# Side-chain swaps in a nanobody modelled against a DUF86 domain-containing protein

The target is a DUF86 domain-containing protein.

Target sequence: MSERDQKLFLEDILEAIERIEEYTDSMDYEDFLEDRKTVDAILKNLENIGEAVKNLSEDIKEDHQEVHWKKIAGMRDKLIHGYFGVNPQIVWETVQTRIPELKIHIKKILSEIN

Starting nanobody, numbered sequentially along the chain: QVQLQESGGGLVQAGGSLRLSCAKSGRDDRIKYIGWFRQAPGKEREFVAAIAVPNDETNYADSVKGRFTILRDKGMNTAYLQMNSLEPEDTAVYYCAAVDWITVSEEDVDFWGQGTQVTVSS

This is the structural model for those sequences.
Amino acid sequence: MSERDQKLFLEDILEAIERIEEYTDSMDYEDFLEDRKTVDAILKNLENIGEAVKNLSEDIKEDHQEVHWKKIAGMRDKLIHGYFGVNPQIVWETVQTRIPELKIHIKKILSEIN
Amino acid sequence: QVQLQESGGGLVQAGGSLRLSCAKSGRDDRIKYIGWFRQAPGKEREFVAAIAVPNDETNYADSVKGRFTILRDKGMNTAYLQMNSLEPEDTAVYYCAAVDWITVSEEDVDFWGQGTQVTVSS
């Protein structure tokens, strides 16, 4: 409920994003498909982002509707059940596009909280 | 903006077949899945099938596996749901869905069609 608690959840999201970026650094798509450990690590960090978003206050989410909060929060439960419904090419595209977009927004929110 | 138009619904006897079509128009190349959901009277809308746009990988709800097939015609920008061995429990309004997300559930859907009625009589 506190502003300090909300900052910690936002920092958890940012840390998970940075781990995803680290794991895919210097990697191309074909390297990604052959590296099951990296795929699993990325999926785990996506789950962690979803969990942290579930804990963010509704006030923050209402003030920043450019972020698709419900989709992000839902990732945890949907990804826990393995690869069903998860396409590796779409995971790669998400890492290359959606994750950098989220990073920008999370940093903006953090700057507004102090 | 993406627009979805379903067709092919109707009345069919149990054991019969129907093929639904979903024509996609608009200019949003970020769509990752095209799929189908359905809503029976008095029930929540449920996932039926989806096809991944990049590589045509398919996913099905357990209740329709082996009976329904989702397909795409890239040249016609159209997705199809072939429904075989229809049962009265398949009676529902069927909605085409376009998803720009990594997972496919009702809350992930970005664009819905208006729905087409499928009625399976015994």

All structures and effects on binding described here are computed estimates, and none has been measured.

## Round 1: Tyr33Glu

Tyr33, in the binder's CDR1 loop, rests against target Ile90. For variant Tyr33Glu, predicted target affinity is far lower than for the starting design, which remains the running best. The variant has no reliable modelled placement, probably because a carboxylate is a poor substitute for an aromatic ring beside a hydrophobic side chain.

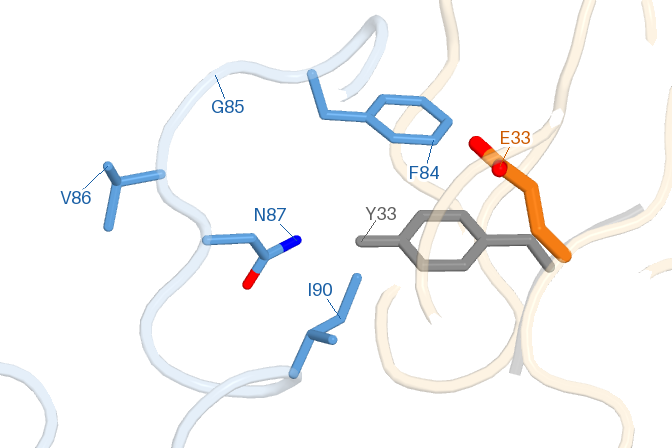
Tyr33Glu, with the old side chain in gray, the new one in orange, and target residues including Phe84 and Ile90 in blue. These views use one predicted model apiece and draw its polar contacts as dashes; the text counts only contacts that most of the models share.

## Round 2: Glu57Tyr

Glu57 in CDR2 hydrogen-bonds to target Asn87. What Glu57Tyr produces is much weaker predicted binding, and the swap is dropped. No dependable complex emerges. A bulky ring may be unable to reproduce the glutamate's polar contact with this target loop.

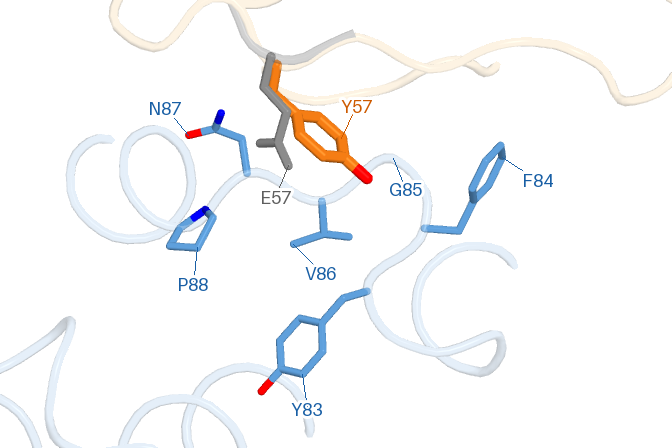
Glu57Tyr, overlaid on the earlier design's pose, beside target residues Tyr83 to Pro88.

## Round 3: Asn59Tyr/Asp100Ser

Asn59 in CDR2 touches target Phe84 and hydrogen-bonds to the backbone of target Gly85. Asp100 in CDR3 forms a salt bridge with target Arg98, while its backbone hydrogen-bonds to target Lys71 and Arg98. The pair seems roughly neutral for predicted binding and is not adopted.

Binder Tyr59 still touches target Phe84 but hydrogen-bonds to Asn87 instead, and binder Ser100 keeps only its backbone bond to target Arg98. Elsewhere, binder Lys32 gains a salt bridge with target Glu93, and binder Trp101 loses its bond to the target's Lys71 backbone. Gains and losses may cancel.

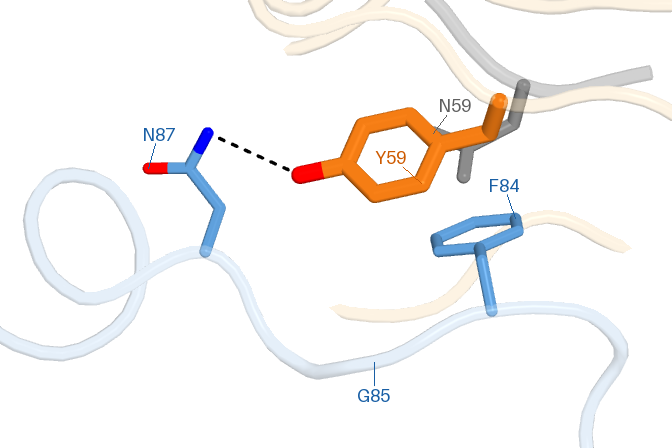
Asn59Tyr with target Phe84, Gly85 and Asn87.

## Round 4: Lys32Leu/Glu107Asp

Lys32 in CDR1 lies against target Ile90 and Glu93, and Glu107 in CDR3 forms a salt bridge with target Lys78. For this variant, predicted affinity versus the running best is higher, and both swaps are carried forward.

Binder Leu32 keeps the same neighbours, while Asp107 now touches target Lys70. Binder Phe47, Ala52 and Asn55 gain contact with target Tyr83, Ile90 and Gln89, respectively, although binder Asp100 and Trp101 lose their hydrogen bonds to target Lys71. Leucine plausibly suits the target's nonpolar Ile90 better than lysine does, but neither swap can be credited alone.

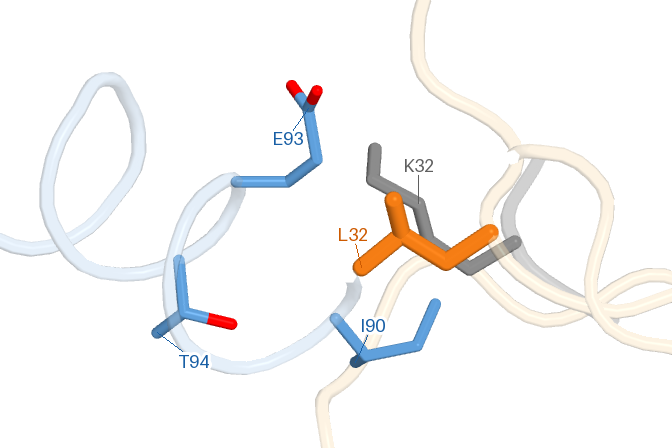
Lys32Leu with target Ile90, Glu93 and Thr94.

## Round 5: Tyr33Phe/Trp101Phe

Binder Tyr33 now contacts target Phe84 as well as Ile90, and Trp101 in CDR3 lies against target Lys71, Ile72 and Met75. What the pair produces is far weaker predicted binding, so it is set aside. The model cannot place the variant with confidence. Both positions remain aromatic, which suggests that the tyrosine hydroxyl, the larger indole ring or both contribute something further.

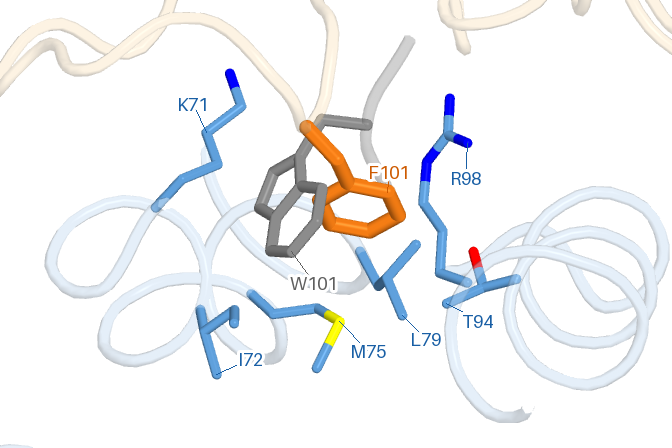
Trp101Phe among target residues including Lys71, Ile72 and Met75.

## Round 6: Arg30Lys/Leu32Val

Arg30 in CDR1 forms a salt bridge with target Glu101, close to the like charge of target Arg98. Binder Leu32 touches target Ile90 and Glu93. These swaps seem to hurt predicted binding severely and are discarded. The bound arrangement becomes uncertain. Each swap preserves chemical class while shortening the side chain, so lost reach at either position is a possible cause.

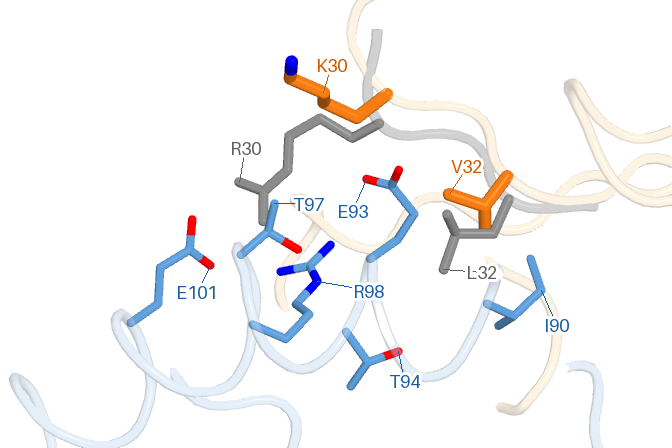
Arg30Lys/Leu32Val, overlaid on the earlier design's pose, near target Ile90, Glu93, Arg98 and Glu101.

## Round 7: Asp107His/Asp110His

In CDR3, Asp107 touches target Lys70 and Asp110 forms a salt bridge with target Lys71. For the double histidine variant, predicted affinity is far below that of the running best, which stands. No convincing binding mode is found. Histidine is bulkier and mostly neutral, so the loop probably loses charge complementarity with this lysine-rich helix.

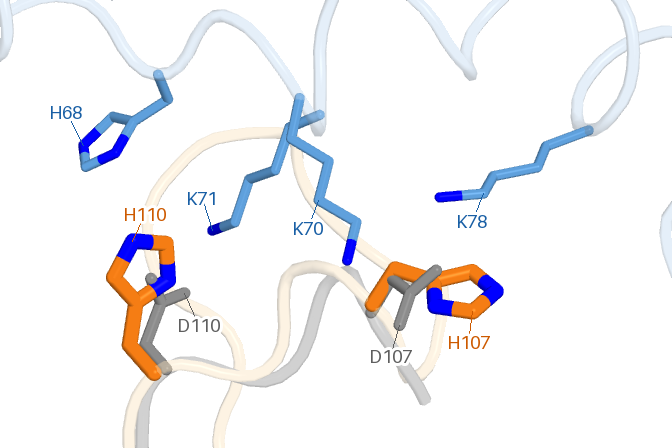
Asp107His/Asp110His, overlaid on the earlier design's pose, with target His68, Lys70, Lys71 and Lys78.

## Round 8: Ile31Leu/Thr58Pro

Neither Ile31 in CDR1 nor Thr58 in CDR2 touches the target consistently. What Ile31Leu/Thr58Pro produces is tighter predicted binding, and both swaps join the running best. The new residues also lack lasting contacts, so the interface does not explain the gain. Proline may restrict the CDR2 backbone, or leucine may adjust the packing of CDR1.

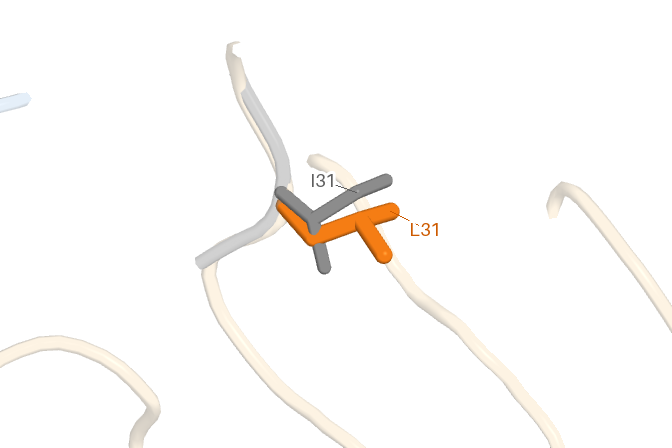
Ile31Leu, with no target residue near enough to be drawn.

## Round 9: Tyr33Phe/Asp107Ile

Binder Tyr33 sits against target Phe84 and Ile90, while binder Asp107 only grazes target Lys70, Lys71 and Lys78. The combination seems to hurt predicted binding greatly and is not kept.

Binder Phe33 retains the tyrosine's packing partners, Ile107 touches target Lys70, and binder Trp101 regains its bond to the target's Lys71 backbone. These contacts do not account for the loss. The missing hydroxyl, shared with round 5, is one suspect, and the removal of negative charge near the lysines is another.

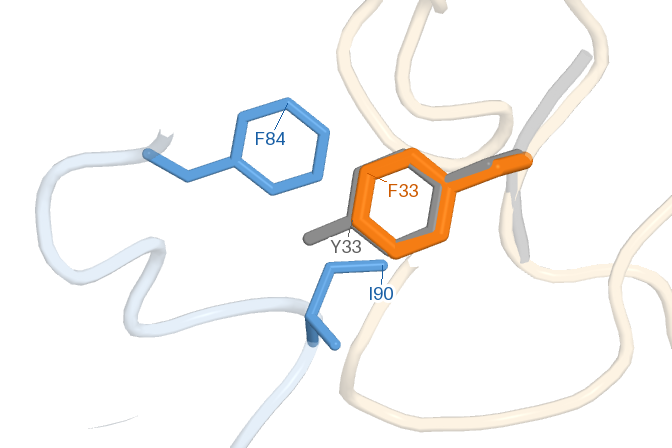
Tyr33Phe with target Phe84 and Ile90.

## Round 10: Asp28Asn/Asp110Asn

Asp28 in CDR1 has no persistent target contact, whereas binder Asp110 pairs with target Lys71. For this variant, predicted affinity versus the running best is much lower, and both aspartates stay. Its placement is unreliable. Asparagine preserves size while removing charge, which points to the lost salt bridge, although an effect at binder position 28 cannot be excluded.

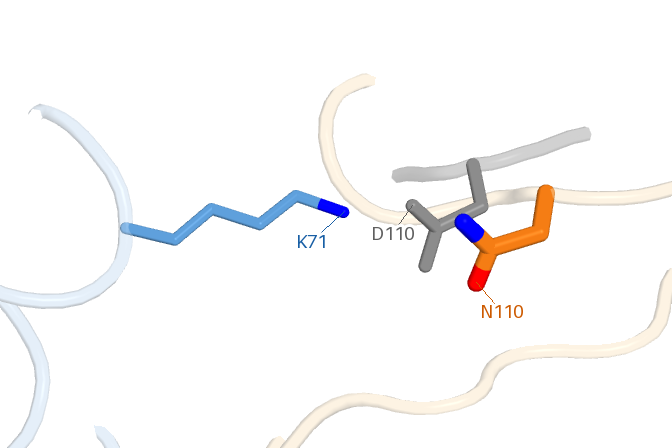
Asp110Asn with target Lys71.

## Round 11: Ile102Tyr/Asp108Lys

Ile102 in CDR3 nestles among target Met75, Leu79, Ile90, Val91 and Thr94. Binder Asp108 lies against target Lys78 in a salt bridge, and its backbone hydrogen-bonds to target Lys71. What the pair produces is far weaker predicted binding, and it is rejected. The complex is poorly defined. Tyrosine may overfill the hydrophobic pocket, and lysine may be repelled by the target's own lysines.

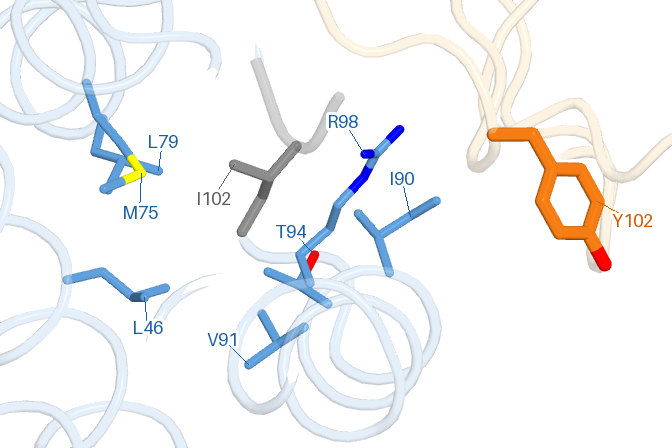
Ile102Tyr, overlaid on the earlier design's pose, among target residues including Met75, Leu79, Ile90 and Val91.

## Round 12: Ile102Thr

This swap alters only binder Ile102, in its pocket of target Met75, Leu79, Ile90, Val91 and Thr94. It seems to hurt predicted binding sharply, so isoleucine stays. No trustworthy pose results. Threonine is also branched at the beta carbon but is smaller and polar, suggesting that the pocket needs hydrophobic bulk.

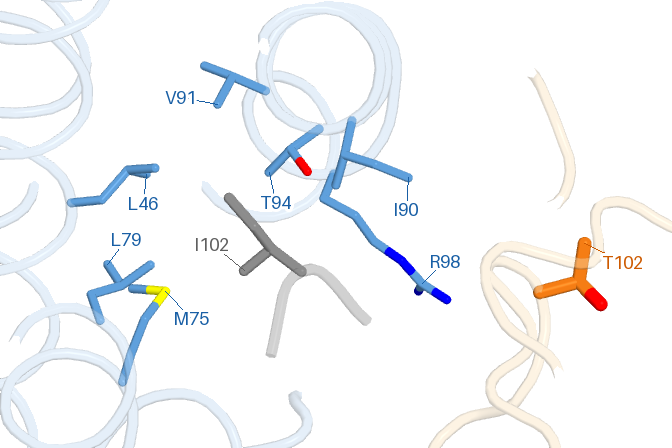
Ile102Thr, overlaid on the earlier design's pose, among target residues including Met75, Leu79, Val91 and Thr94.

## Round 13: Ser105Asp

Ser105 in CDR3 touches and hydrogen-bonds to target Lys78. For variant Ser105Asp, predicted affinity versus the running best is higher, and the swap is carried forward.

Binder Asp105 stays against target Lys78 and hydrogen-bonds to target Tyr83. Binder Glu57 and Ile102 gain packing with target Asn87 and Val86, respectively, while binder Asn55 loses its bond to target Asn87. The carboxylate probably helps as a hydrogen-bond acceptor in positively charged surroundings, even though it forms no salt bridge here.

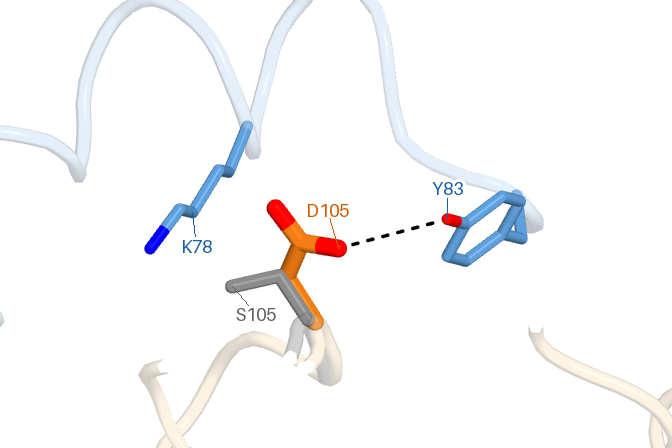
Ser105Asp with target Lys78 and Tyr83.

## Round 14: Asn55Asp/Asn59Arg

In CDR2, Asn55 touches and hydrogen-bonds to target Gln89, and Asn59 rests on target Phe84. What these swaps produce is weaker predicted binding, and neither is retained.

Binder Asp55 still touches target Gln89 but bonds to Asn87, and binder Arg59 remains on target Phe84. Binder Tyr33, Glu57 and Ile102 lose packing with target Phe84, Asn87 and Val86, respectively, suggesting a looser fit along this loop.

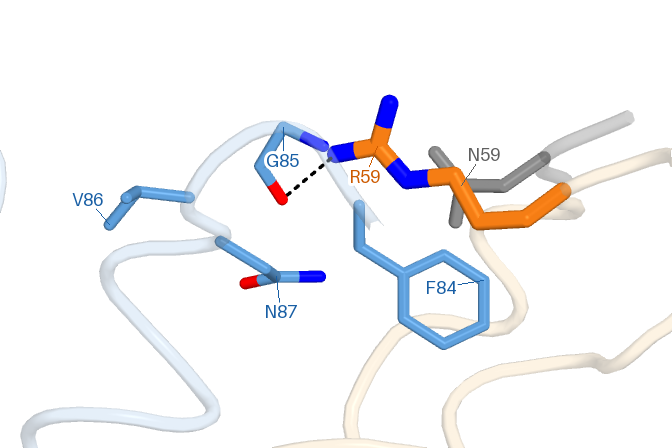
Asn59Arg with target Phe84, Gly85, Val86 and Asn87.

## Round 15: Tyr33Val

Binder Tyr33 lies against target Phe84 and Ile90 in the running best. Tyr33Val seems to hurt predicted binding heavily and is dropped. The model settles on no clear arrangement. Hydrophobicity alone appears insufficient here, perhaps because valine is too short to span both partners.

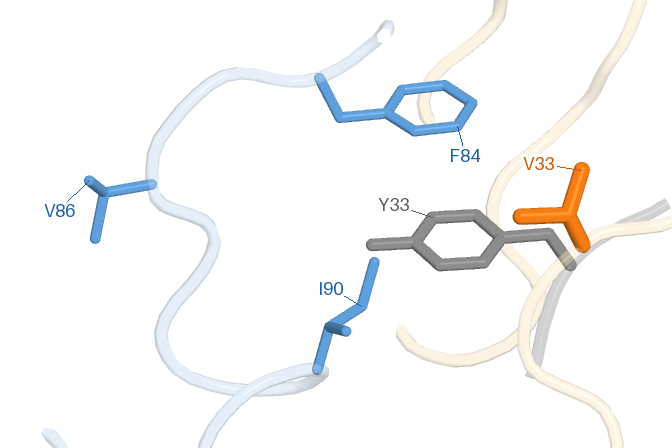
Tyr33Val with target Phe84, Val86 and Ile90.

## Round 16: Tyr33Thr/Asp100Ser

Binder Tyr33 contacts target Phe84 and Ile90, and binder Asp100 pairs with target Arg98. For this variant, predicted affinity is far lower, leaving the running best unchanged. Its contacts cannot be read reliably. Threonine is the likelier cause, since the similarly shaped valine fares badly alone and Asp100Ser is tolerated in round 3, albeit in another context.

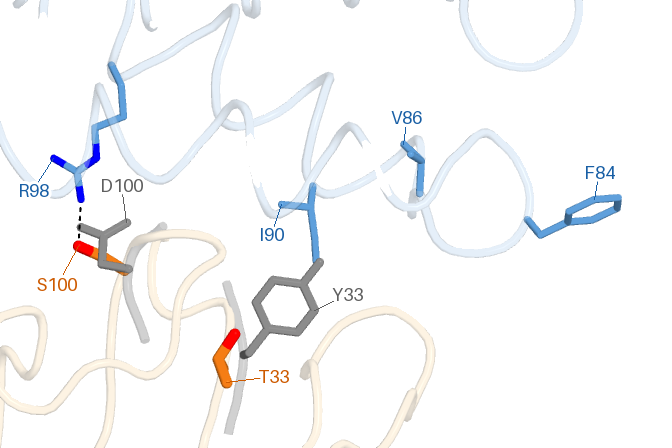
Tyr33Thr/Asp100Ser with target Phe84, Val86, Ile90 and Arg98.

## Round 17: Leu32Phe/Tyr33Trp

Binder Leu32 touches target Ile90 and Glu93, and its neighbour Tyr33 touches target Phe84 and Ile90. What enlarging both produces is weaker predicted binding, and the running best stands.

Binder Phe32 additionally reaches target Thr94 and Arg98, binder Trp33 keeps the tyrosine's partners, and binder Asn55 regains its bond to target Asn87. However, binder Glu57 and Ile102 lose packing with target Asn87 and Val86. The larger rings may gain local contact at the expense of fit elsewhere.

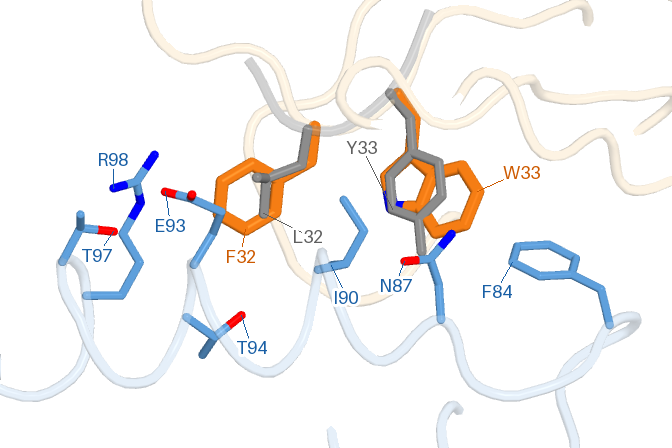
Leu32Phe/Tyr33Trp near target Phe84, Ile90, Glu93, Thr94 and Arg98.

## Round 18: Trp101Phe/Asp108Asn

Binder Trp101 rests on target Lys71 and Ile72. Binder Asp108 forms a salt bridge with target Lys78 and a backbone hydrogen bond to target Lys71. The pair seems about neutral for predicted binding and is not adopted.

Binder Phe101 adds contact with target Met75, while binder Asn108 leaves target Lys78 and lies against Lys71, keeping its backbone bond. Binder Asp105 gives up its bond to target Tyr83 and pairs with target Lys78, which loses a salt bridge with binder Asp107. Binder Phe37 and Val104 gain contact with target Tyr83. This rearrangement may offset the missing charge, and the tolerance of Trp101Phe here casts further suspicion on Tyr33Phe in round 5.

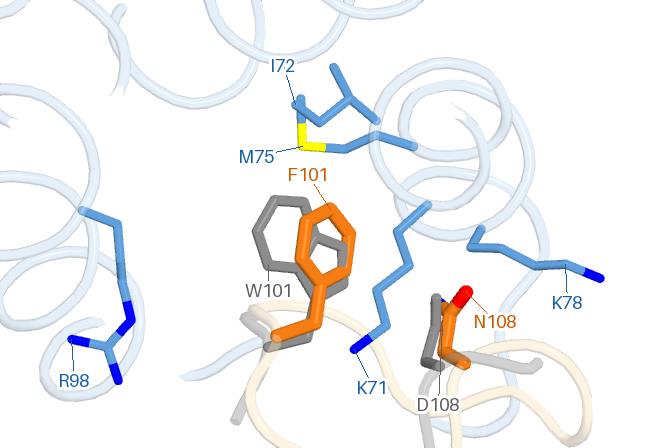
Trp101Phe/Asp108Asn with target Lys71, Ile72, Met75, Lys78 and Arg98.

## The final design and what the target favors

The overall best design is that of round 13, which carries Ile31Leu/Lys32Leu/Thr58Pro/Ser105Asp/Glu107Asp. It is predicted to bind far better than the start, with a confidently modelled interface.

Final sequence: QVQLQESGGGLVQAGGSLRLSCAKSGRDDRLLYIGWFRQAPGKEREFVAAIAVPNDEPNYADSVKGRFTILRDKGMNTAYLQMNSLEPEDTAVYYCAAVDWITVDEDDVDFWGQGTQVTVSS

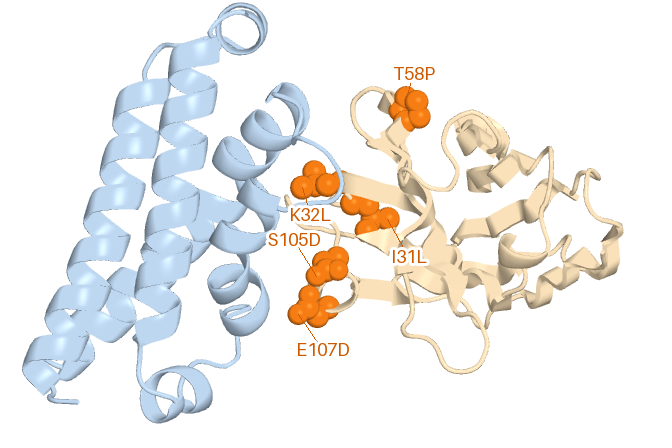
The whole final complex, with the target in pale blue, the binder in pale orange, and side chains that differ from the start as orange spheres.

The predictions favor a closely fitted hydrophobic centre. Binder Ile102 fills the pocket around target Met75, Leu79, Ile90 and Val91, and binder Tyr33 spans target Phe84 and Ile90. Every variant replacing either is predicted to bind less well. Leucine is the best-supported choice at binder position 32, and position 101 appears to accept tryptophan or phenylalanine, although both conclusions rest on paired swaps.

Around this centre, the predictions favor an acidic CDR3. Binder Asp110 pairs with target Lys71, binder Asp107 and Asp108 with target Lys78, and binder Asp100 with target Arg98. Binder Asp105, which bonds to target Tyr83, is the only gain traced to a single swap, while the charges at 100 and 108 seem replaceable in some contexts. In CDR2, glutamate at 57 is preferred to tyrosine beside target Asn87. Binder Leu31 and Pro58 are favored as a pair despite having no steady target contact.

The predictions argue against small or charged residues at binder position 33, polar residues at 102, and combinations that neutralize 110 or put a positive charge at 108. They also give no reward for enlarging 32 and 33 together, even though the larger rings touch more of the target.